# An antibody Fv against a Bdellovibrionales phosphatase domain

The target is a phosphotyrosine protein phosphatase I domain-containing protein from unclassified Bdellovibrionales.

Target (residues written without a prefix): MKGILFLCVENHARSQMAEGLARHFLGHQNDIYSAGSKPAKRVHPMATAVMAEIGIDISGQYPKSIDTIDLSKIQLIVTLCADEECPKIPSKIRHERWAISDPSYNAKEQTNEQIRKFRKIRDSLRQLVLNLRAADQVW

Starting Fv (heavy chain H: and light chain L:, each numbered sequentially): VH: EVKLLESGGGLVKPGGSLKLSCTASGITISDYVMSWVRQIPEKRLEWVASIRFESKTYYPDSVAGRFTISRDNVRNILYLQMSSLRSEDTALYYCARETYFDYWGQGTLVTVSS VL: DIVMTQAAFSNPVTLGTSASISCRSTKSNTNIGDLSFRYWYLQKPGQSPQLLIYQFNDRFSGVPNRFSSSGSGTDFTLRISRVEAEDVGVYYCAQYHNYRTTFGGGTKLEIK

None of these antibodies has been made or assayed, so every structure and outcome is a computed prediction.

## The first loops of both chains and CDR-L2

Trial 1 makes L:I32K + L:F56N, and the predicted binding is greatly weakened relative to the starting design. Originally, L:I32 rests on target A49, and L:F56 lies against T111, N112 and I115. The mutant cannot be placed reliably on the target. Trading hydrophobic side chains for polar ones plausibly spoils this packing, though neither mutation can be blamed individually.

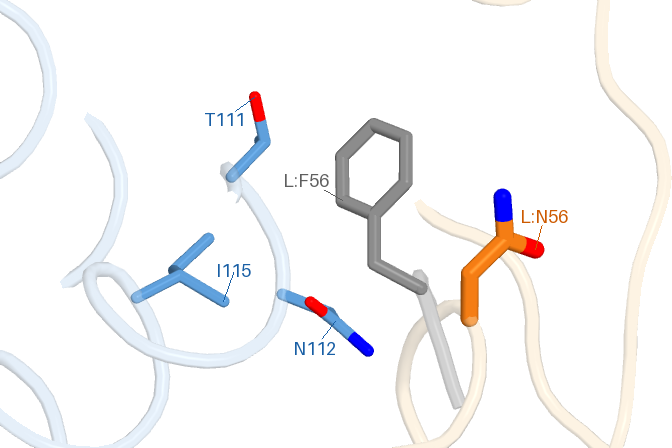
L:F56N near target T111, N112 and I115, with the variant laid onto the earlier pose, the old side chain gray, the new one orange and target residues blue. Throughout, dashed lines are the polar contacts of just the one model drawn; the text follows the consensus of the predictions, so the two can differ.

Trial 2, H:D31I + L:I32V, is a large predicted regression from the starting design. H:D31 touches target F25, shares a backbone hydrogen bond with R126 and forms a salt bridge with R133. Isoleucine cannot supply that charge, while valine shortens the side chain facing A49. Either could matter, but no dependable pose emerges to show which.

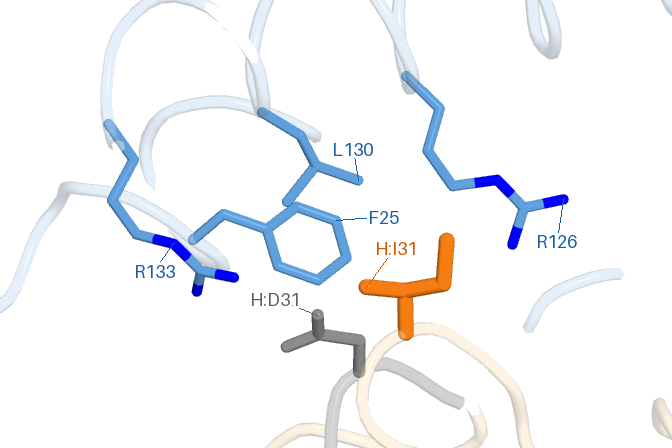
H:D31I beside target F25, R126, L130 and R133.

Trial 3, H:I29L, is worth a look because it improves predicted binding. Neither residue makes lasting contact with the target. Elsewhere, L:Y39 gains a hydrogen bond to target E53, and L:R59 no longer sits close to the like-charged R116. The effect therefore seems indirect, perhaps a change in how the loop settles. This variant becomes the current lead.

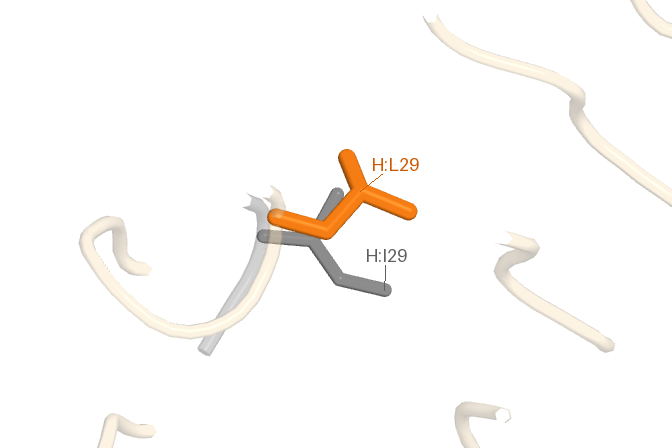
H:I29L, with no target residue near enough to draw.

Trial 4, L:F56L, is classed by the prediction as strongly affinity-reducing. Leucine is still hydrophobic, yet the complex loses its well-defined pose. The helical surface at target T111, N112 and I115 may need the broad face of an aromatic ring. The lead keeps L:F56.

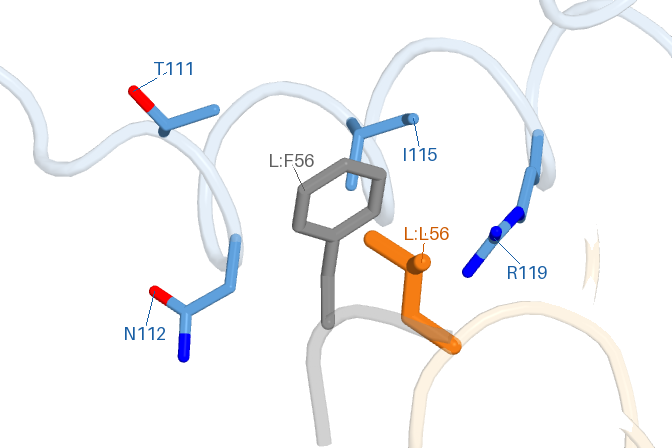
L:F56L with target T111, N112, I115 and R119.

Trial 5 makes L:Y39F, and the computed binding is essentially unchanged relative to the current lead. Removing the hydroxyl removes the hydrogen bond to target E53, while L:F37 picks up contact with A52. Either the bond contributes little or the new packing offsets its loss. The mutation is not kept.

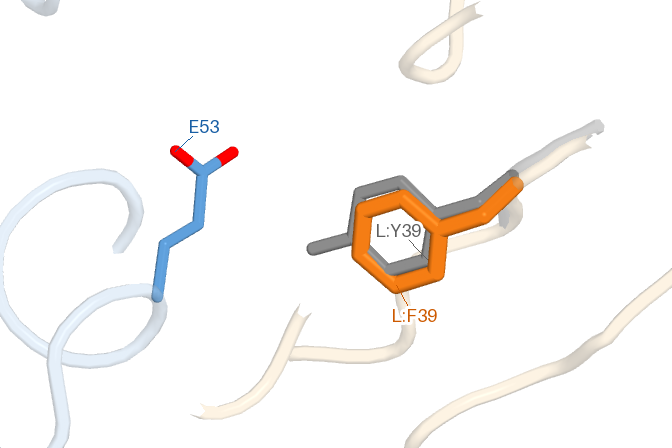
L:Y39F next to target E53.

Trial 6, L:F37Y + L:Y39N + L:F56W + L:D58F, is a large modelled regression from the current lead. The pose shifts: L:Y37 meets target R119 instead of A49 and E53, L:N39 loses the bond to E53, and L:W56 only grazes R116. L:F58 lies against R116 and K120 but cannot replace the aspartate's salt bridges to R116 and R119. The heavy chain gains packing on I54 and a bond to A52, while losing bonds to the E53 and G55 backbones. Lost charge pairing is one plausible cause among several.

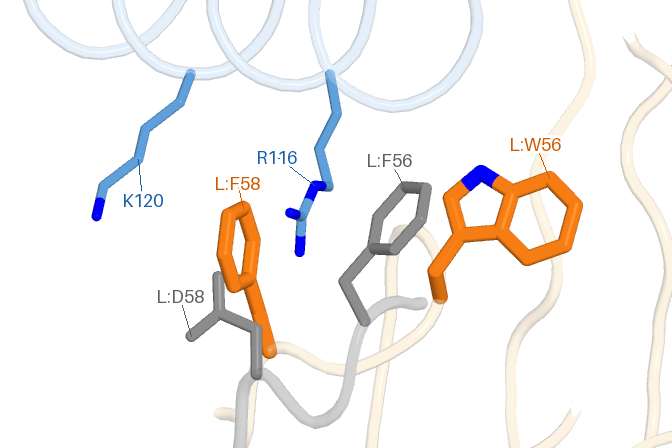
L:D58F and L:F56W near target R116 and K120, with the old binder laid onto the new pose.

## CDR-H2 and CDR-H3 around target E53 to I56

Trial 7, H:F53E + L:N57V, deserves attention because it is predicted to impair binding. H:F53 covers target H24, F25, G55 and I56, whereas glutamate merely brushes H24. L:V57 also loses the backbone hydrogen bond with R116. A charge probably suits the largely nonpolar patch poorly, although the mutations are not separated. New contacts from L:L35 and L:Y54 do not rescue the variant.

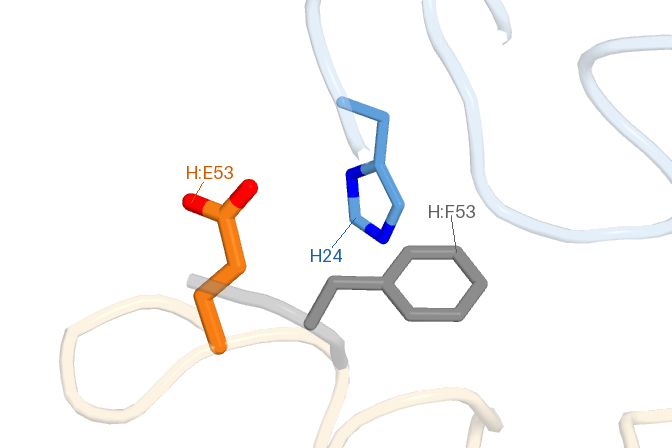
H:F53E by target H24, with the old binder superimposed on the new pose.

Trial 8, H:R52Y, is classed as affinity-enhancing in the prediction. Arginine touches target G55 and hydrogen-bonds to its backbone; tyrosine keeps only the packing. Glycine leaves the backbone exposed, so a flat ring may fit there better than a long, flexible, charged side chain. H:R52Y joins H:I29L in the current lead.

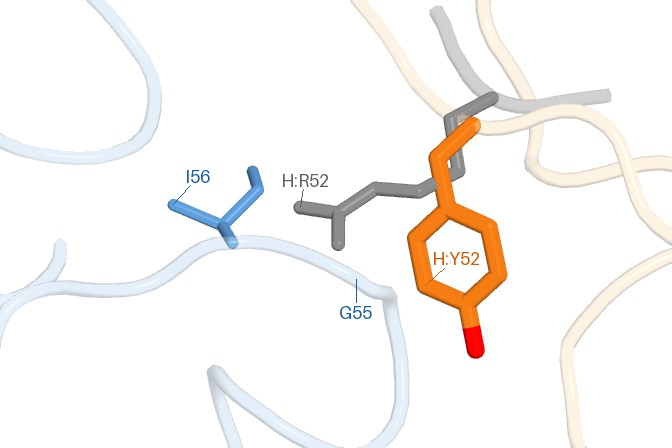
H:R52Y alongside target G55 and I56.

Trial 9 makes H:T99N, and the expected binding is much weaker than the current lead's. Threonine hydrogen-bonds to the backbone of target E53, but asparagine only skims A52, E53 and G55. L:Y39 loses its bond to E53 too, despite light-chain gains at T48 and R116. Asparagine can donate a hydrogen bond, so the likely problem is its geometry in these surroundings.

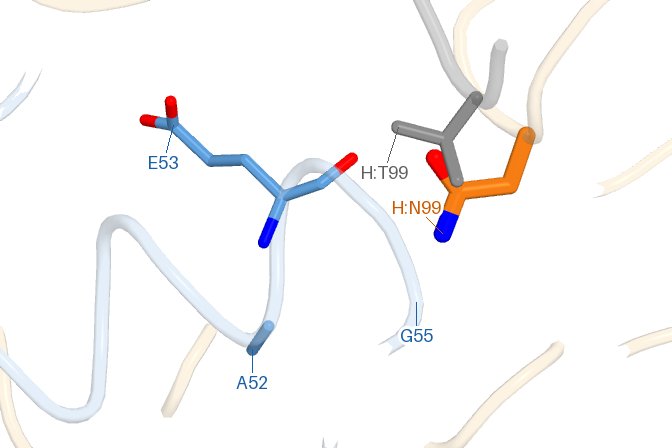
H:T99N among target A52, E53 and G55.

## CDR-H1 and CDR-L2 along the basic helix

Trial 10, H:Y32I + L:N57W, is a steep predicted regression from the current lead. H:Y32 lies against target R126, which isoleucine hardly reaches. L:W57 gives up the backbone hydrogen bond with R116 and finds no stable partner, and light-chain contacts with E53 and N112 also lapse. Aromatic rings pair well with arginine, so losing the tyrosine may be part of the cost.

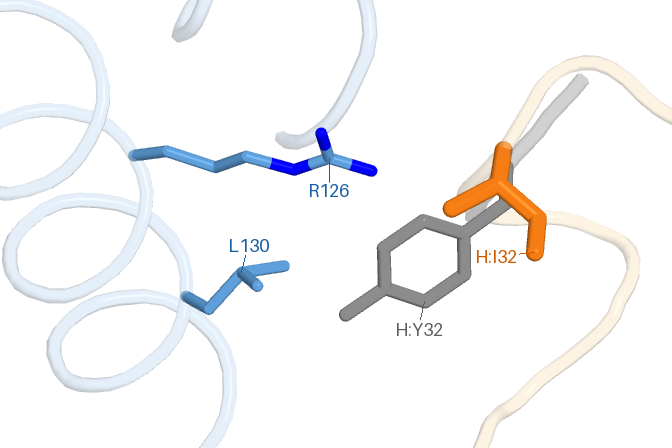
H:Y32I facing target R126 and L130.

Trial 11, H:Y32P + L:N57G, is worth noting because it severely impairs modelled binding. It alters the same partners of target R126 and R116, and this time no reliable pose results. Proline restricts a backbone and glycine loosens it, so either loop may lose its shape as well as its side-chain surface. The lead is unchanged.

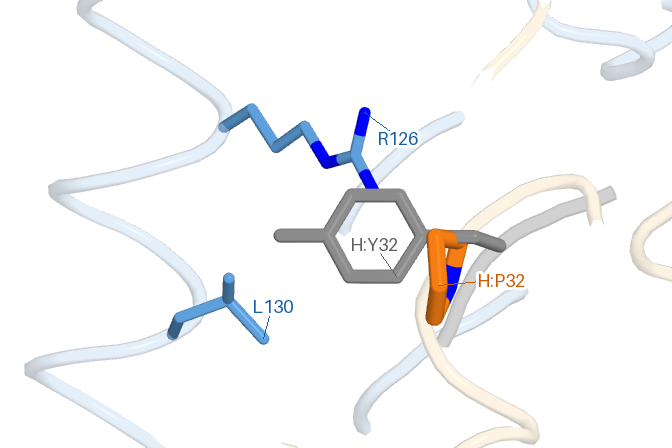
H:Y32P near target R126 and L130.

Trial 12, L:F56Y + L:N57D, is predicted to be affinity-enhancing. L:Y56 preserves the ring's packing against target T111, N112 and I115 and adds a backbone hydrogen bond with R116. L:D57 retains its own backbone bond with R116 and adds a salt bridge to it. The pair appears to suit this positively charged helix by keeping the old shapes while adding polar interactions. Both mutations enter the current lead, with their separate shares unknown.

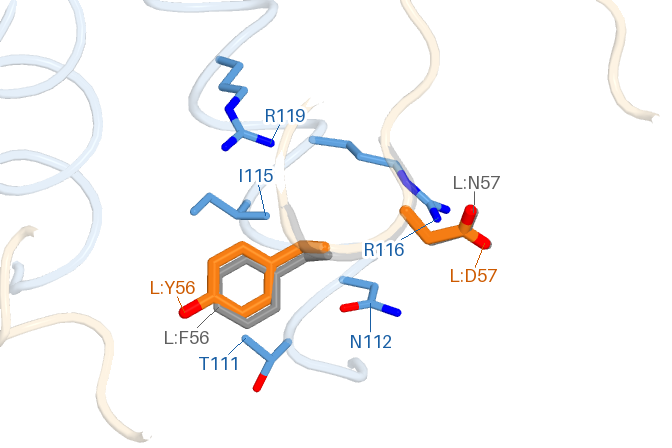
L:F56Y + L:N57D with target T111, N112, I115, R116 and R119.

Trial 13 makes H:V33P + L:D58E, and the predicted binding falls far below the current lead's. H:P33 packs against target I54, which valine only brushes, and L:E58 exchanges the salt bridge to R119 for bridges to R116 and K120. These look reasonable locally, but the pose shifts, H:T99 and H:Y100 lose their contacts with E53, and L:F37 leaves A49. Those losses may outweigh the gains, and neither mutation is kept.

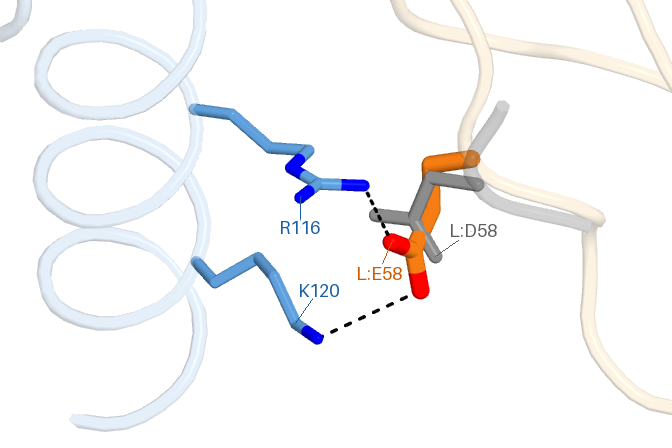
L:D58E beside target R116 and K120, with the old binder laid onto the new pose.

## The heavy-chain loops and CDR-L3

Trial 14, H:F53L + H:T99N + H:Y100R + L:Y39N, is a predicted improvement on the current lead. In a shifted pose, H:L53 contacts target H24, I54 and I56 and forms a backbone-to-backbone hydrogen bond with I54. H:V33 and H:Y52 also close in on I54. Meanwhile, H:R100 gives up the tyrosine's packing on E53 and I54 and just grazes D123, L:N39 loses the bond to E53, and L:F37 and L:Y54 shed earlier contacts.

H:N99 now makes the bond to the E53 backbone that it misses in trial 9, showing how much a mutation depends on its neighbours. Closer packing around I54 may explain the gain, but no single mutation can claim it. All four are carried forward.

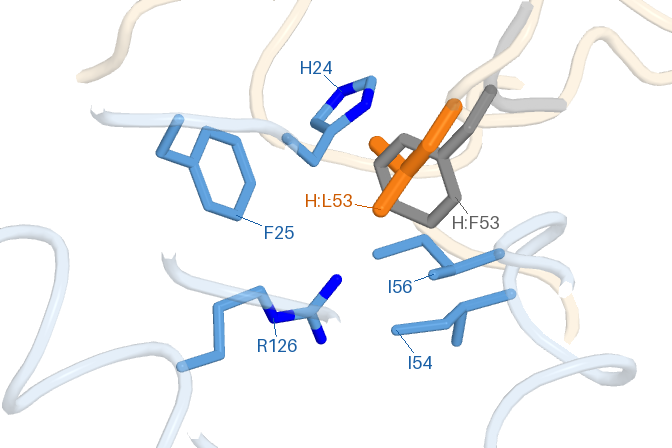
H:F53L among target H24, F25, I54, I56 and R126, with the old binder overlaid on the new pose.

Trial 15, H:L53I, is worth a look because it hardly moves predicted binding. Isoleucine keeps leucine's packing and the backbone bond to target I54, and also reaches F25, while H:D31 gains a backbone hydrogen bond with R126. Extra contacts need not bring extra benefit, and the lead retains leucine.

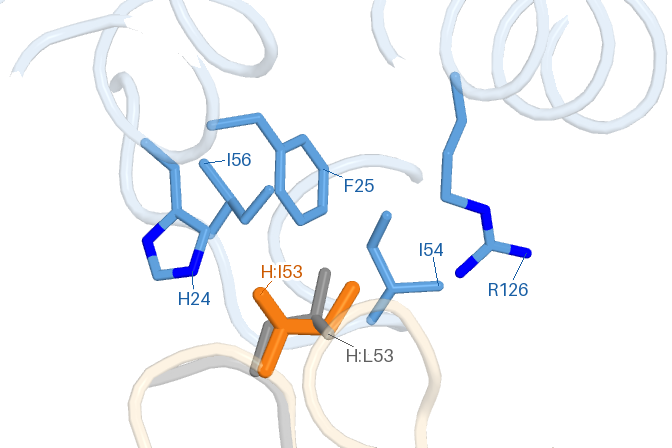
H:L53I with target H24, F25, I54, I56 and R126.

Trial 16, H:E98W + L:Y99I, is computed to be strongly affinity-reducing. H:E98 forms a salt bridge with target R126, and L:Y99 hydrogen-bonds to the backbone of A52. Tryptophan lacks the charge, isoleucine lacks the hydroxyl, and the variant has no trustworthy pose. Losing either polar anchor, or adding tryptophan's bulk, could be responsible.

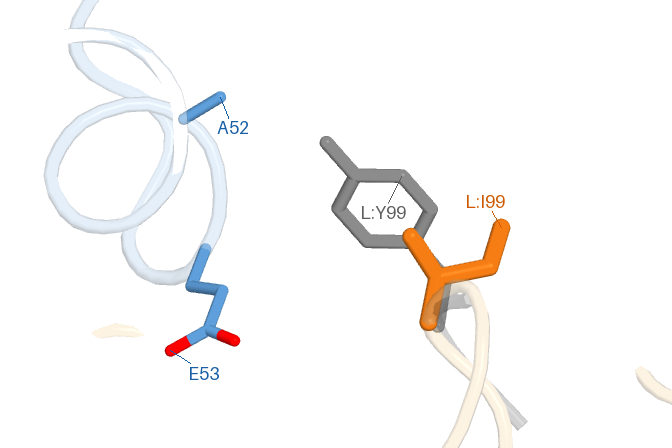
L:Y99I near target A52 and E53, with the variant laid onto the earlier pose.

Trial 17 makes H:V33L, and the predicted binding is weakened relative to the current lead. Both side chains rest on target I54. However, neighbouring H:Y32 loses its contact with R126, even as H:L53 gains one with F25. The longer side chain may nudge the loop out of position, and valine stays.

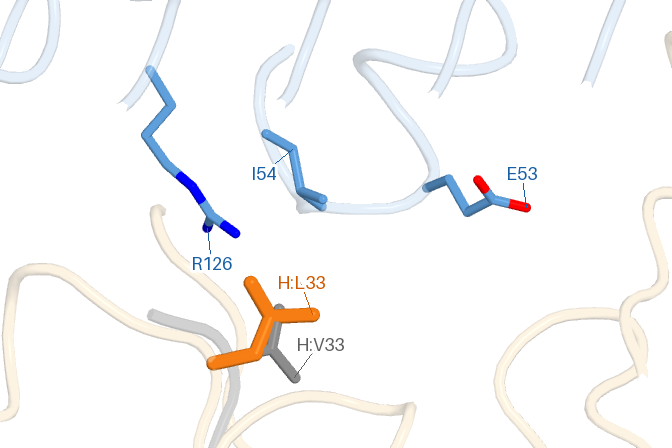
H:V33L beside target E53, I54 and R126.

## The interface as a whole

The best design comes from trial 14 and is predicted to bind far better than the start, with a confidently modelled interface. It carries H:I29L + H:R52Y + H:F53L + H:T99N + H:Y100R + L:Y39N + L:F56Y + L:N57D.

Final Fv: VH: EVKLLESGGGLVKPGGSLKLSCTASGITLSDYVMSWVRQIPEKRLEWVASIYLESKTYYPDSVAGRFTISRDNVRNILYLQMSSLRSEDTALYYCARENRFDYWGQGTLVTVSS VL: DIVMTQAAFSNPVTLGTSASISCRSTKSNTNIGDLSFRNWYLQKPGQSPQLLIYQYDDRFSGVPNRFSSSGSGTDFTLRISRVEAEDVGVYYCAQYHNYRTTFGGGTKLEIK

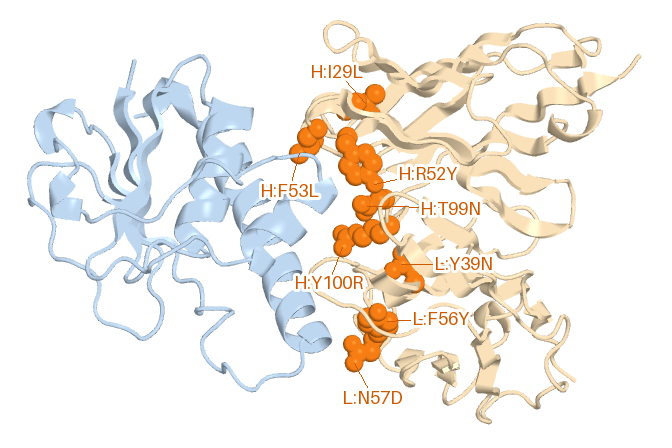
The final complex, with the target pale blue, the binder pale orange and side chains that differ from the start as orange spheres.

Around target A52 to I56, the predictions favor snug packing and hydrogen bonds to the backbone. That means compact valine at H:33, an aromatic ring at H:52, leucine or isoleucine at H:53, and well-placed donors at H:99 and L:99. Hydrophobic L:I32 and L:L35 cover nearby M46 and A49.

Along the basic helix, they favor acids supported by rings. H:D31 pairs with R133, H:E98 with R126, and L:D58 with R116 and K120, while H:Y32 lies against R126 and L:F37 against R119. Leucine is preferred at H:29 despite making no steady contact. L:Y56 and L:D57 help as a pair when introduced, but are not among the final pose's main contacts.

The predictions argue against leucine at H:33 and, in the earlier pose, leucine at L:56 or asparagine alone at H:99. They also disfavor combinations that remove the acids, put charge on the nonpolar patches or bring proline into CDR-H1. Because the pose can shift, each preference is best rechecked whenever neighbouring residues change.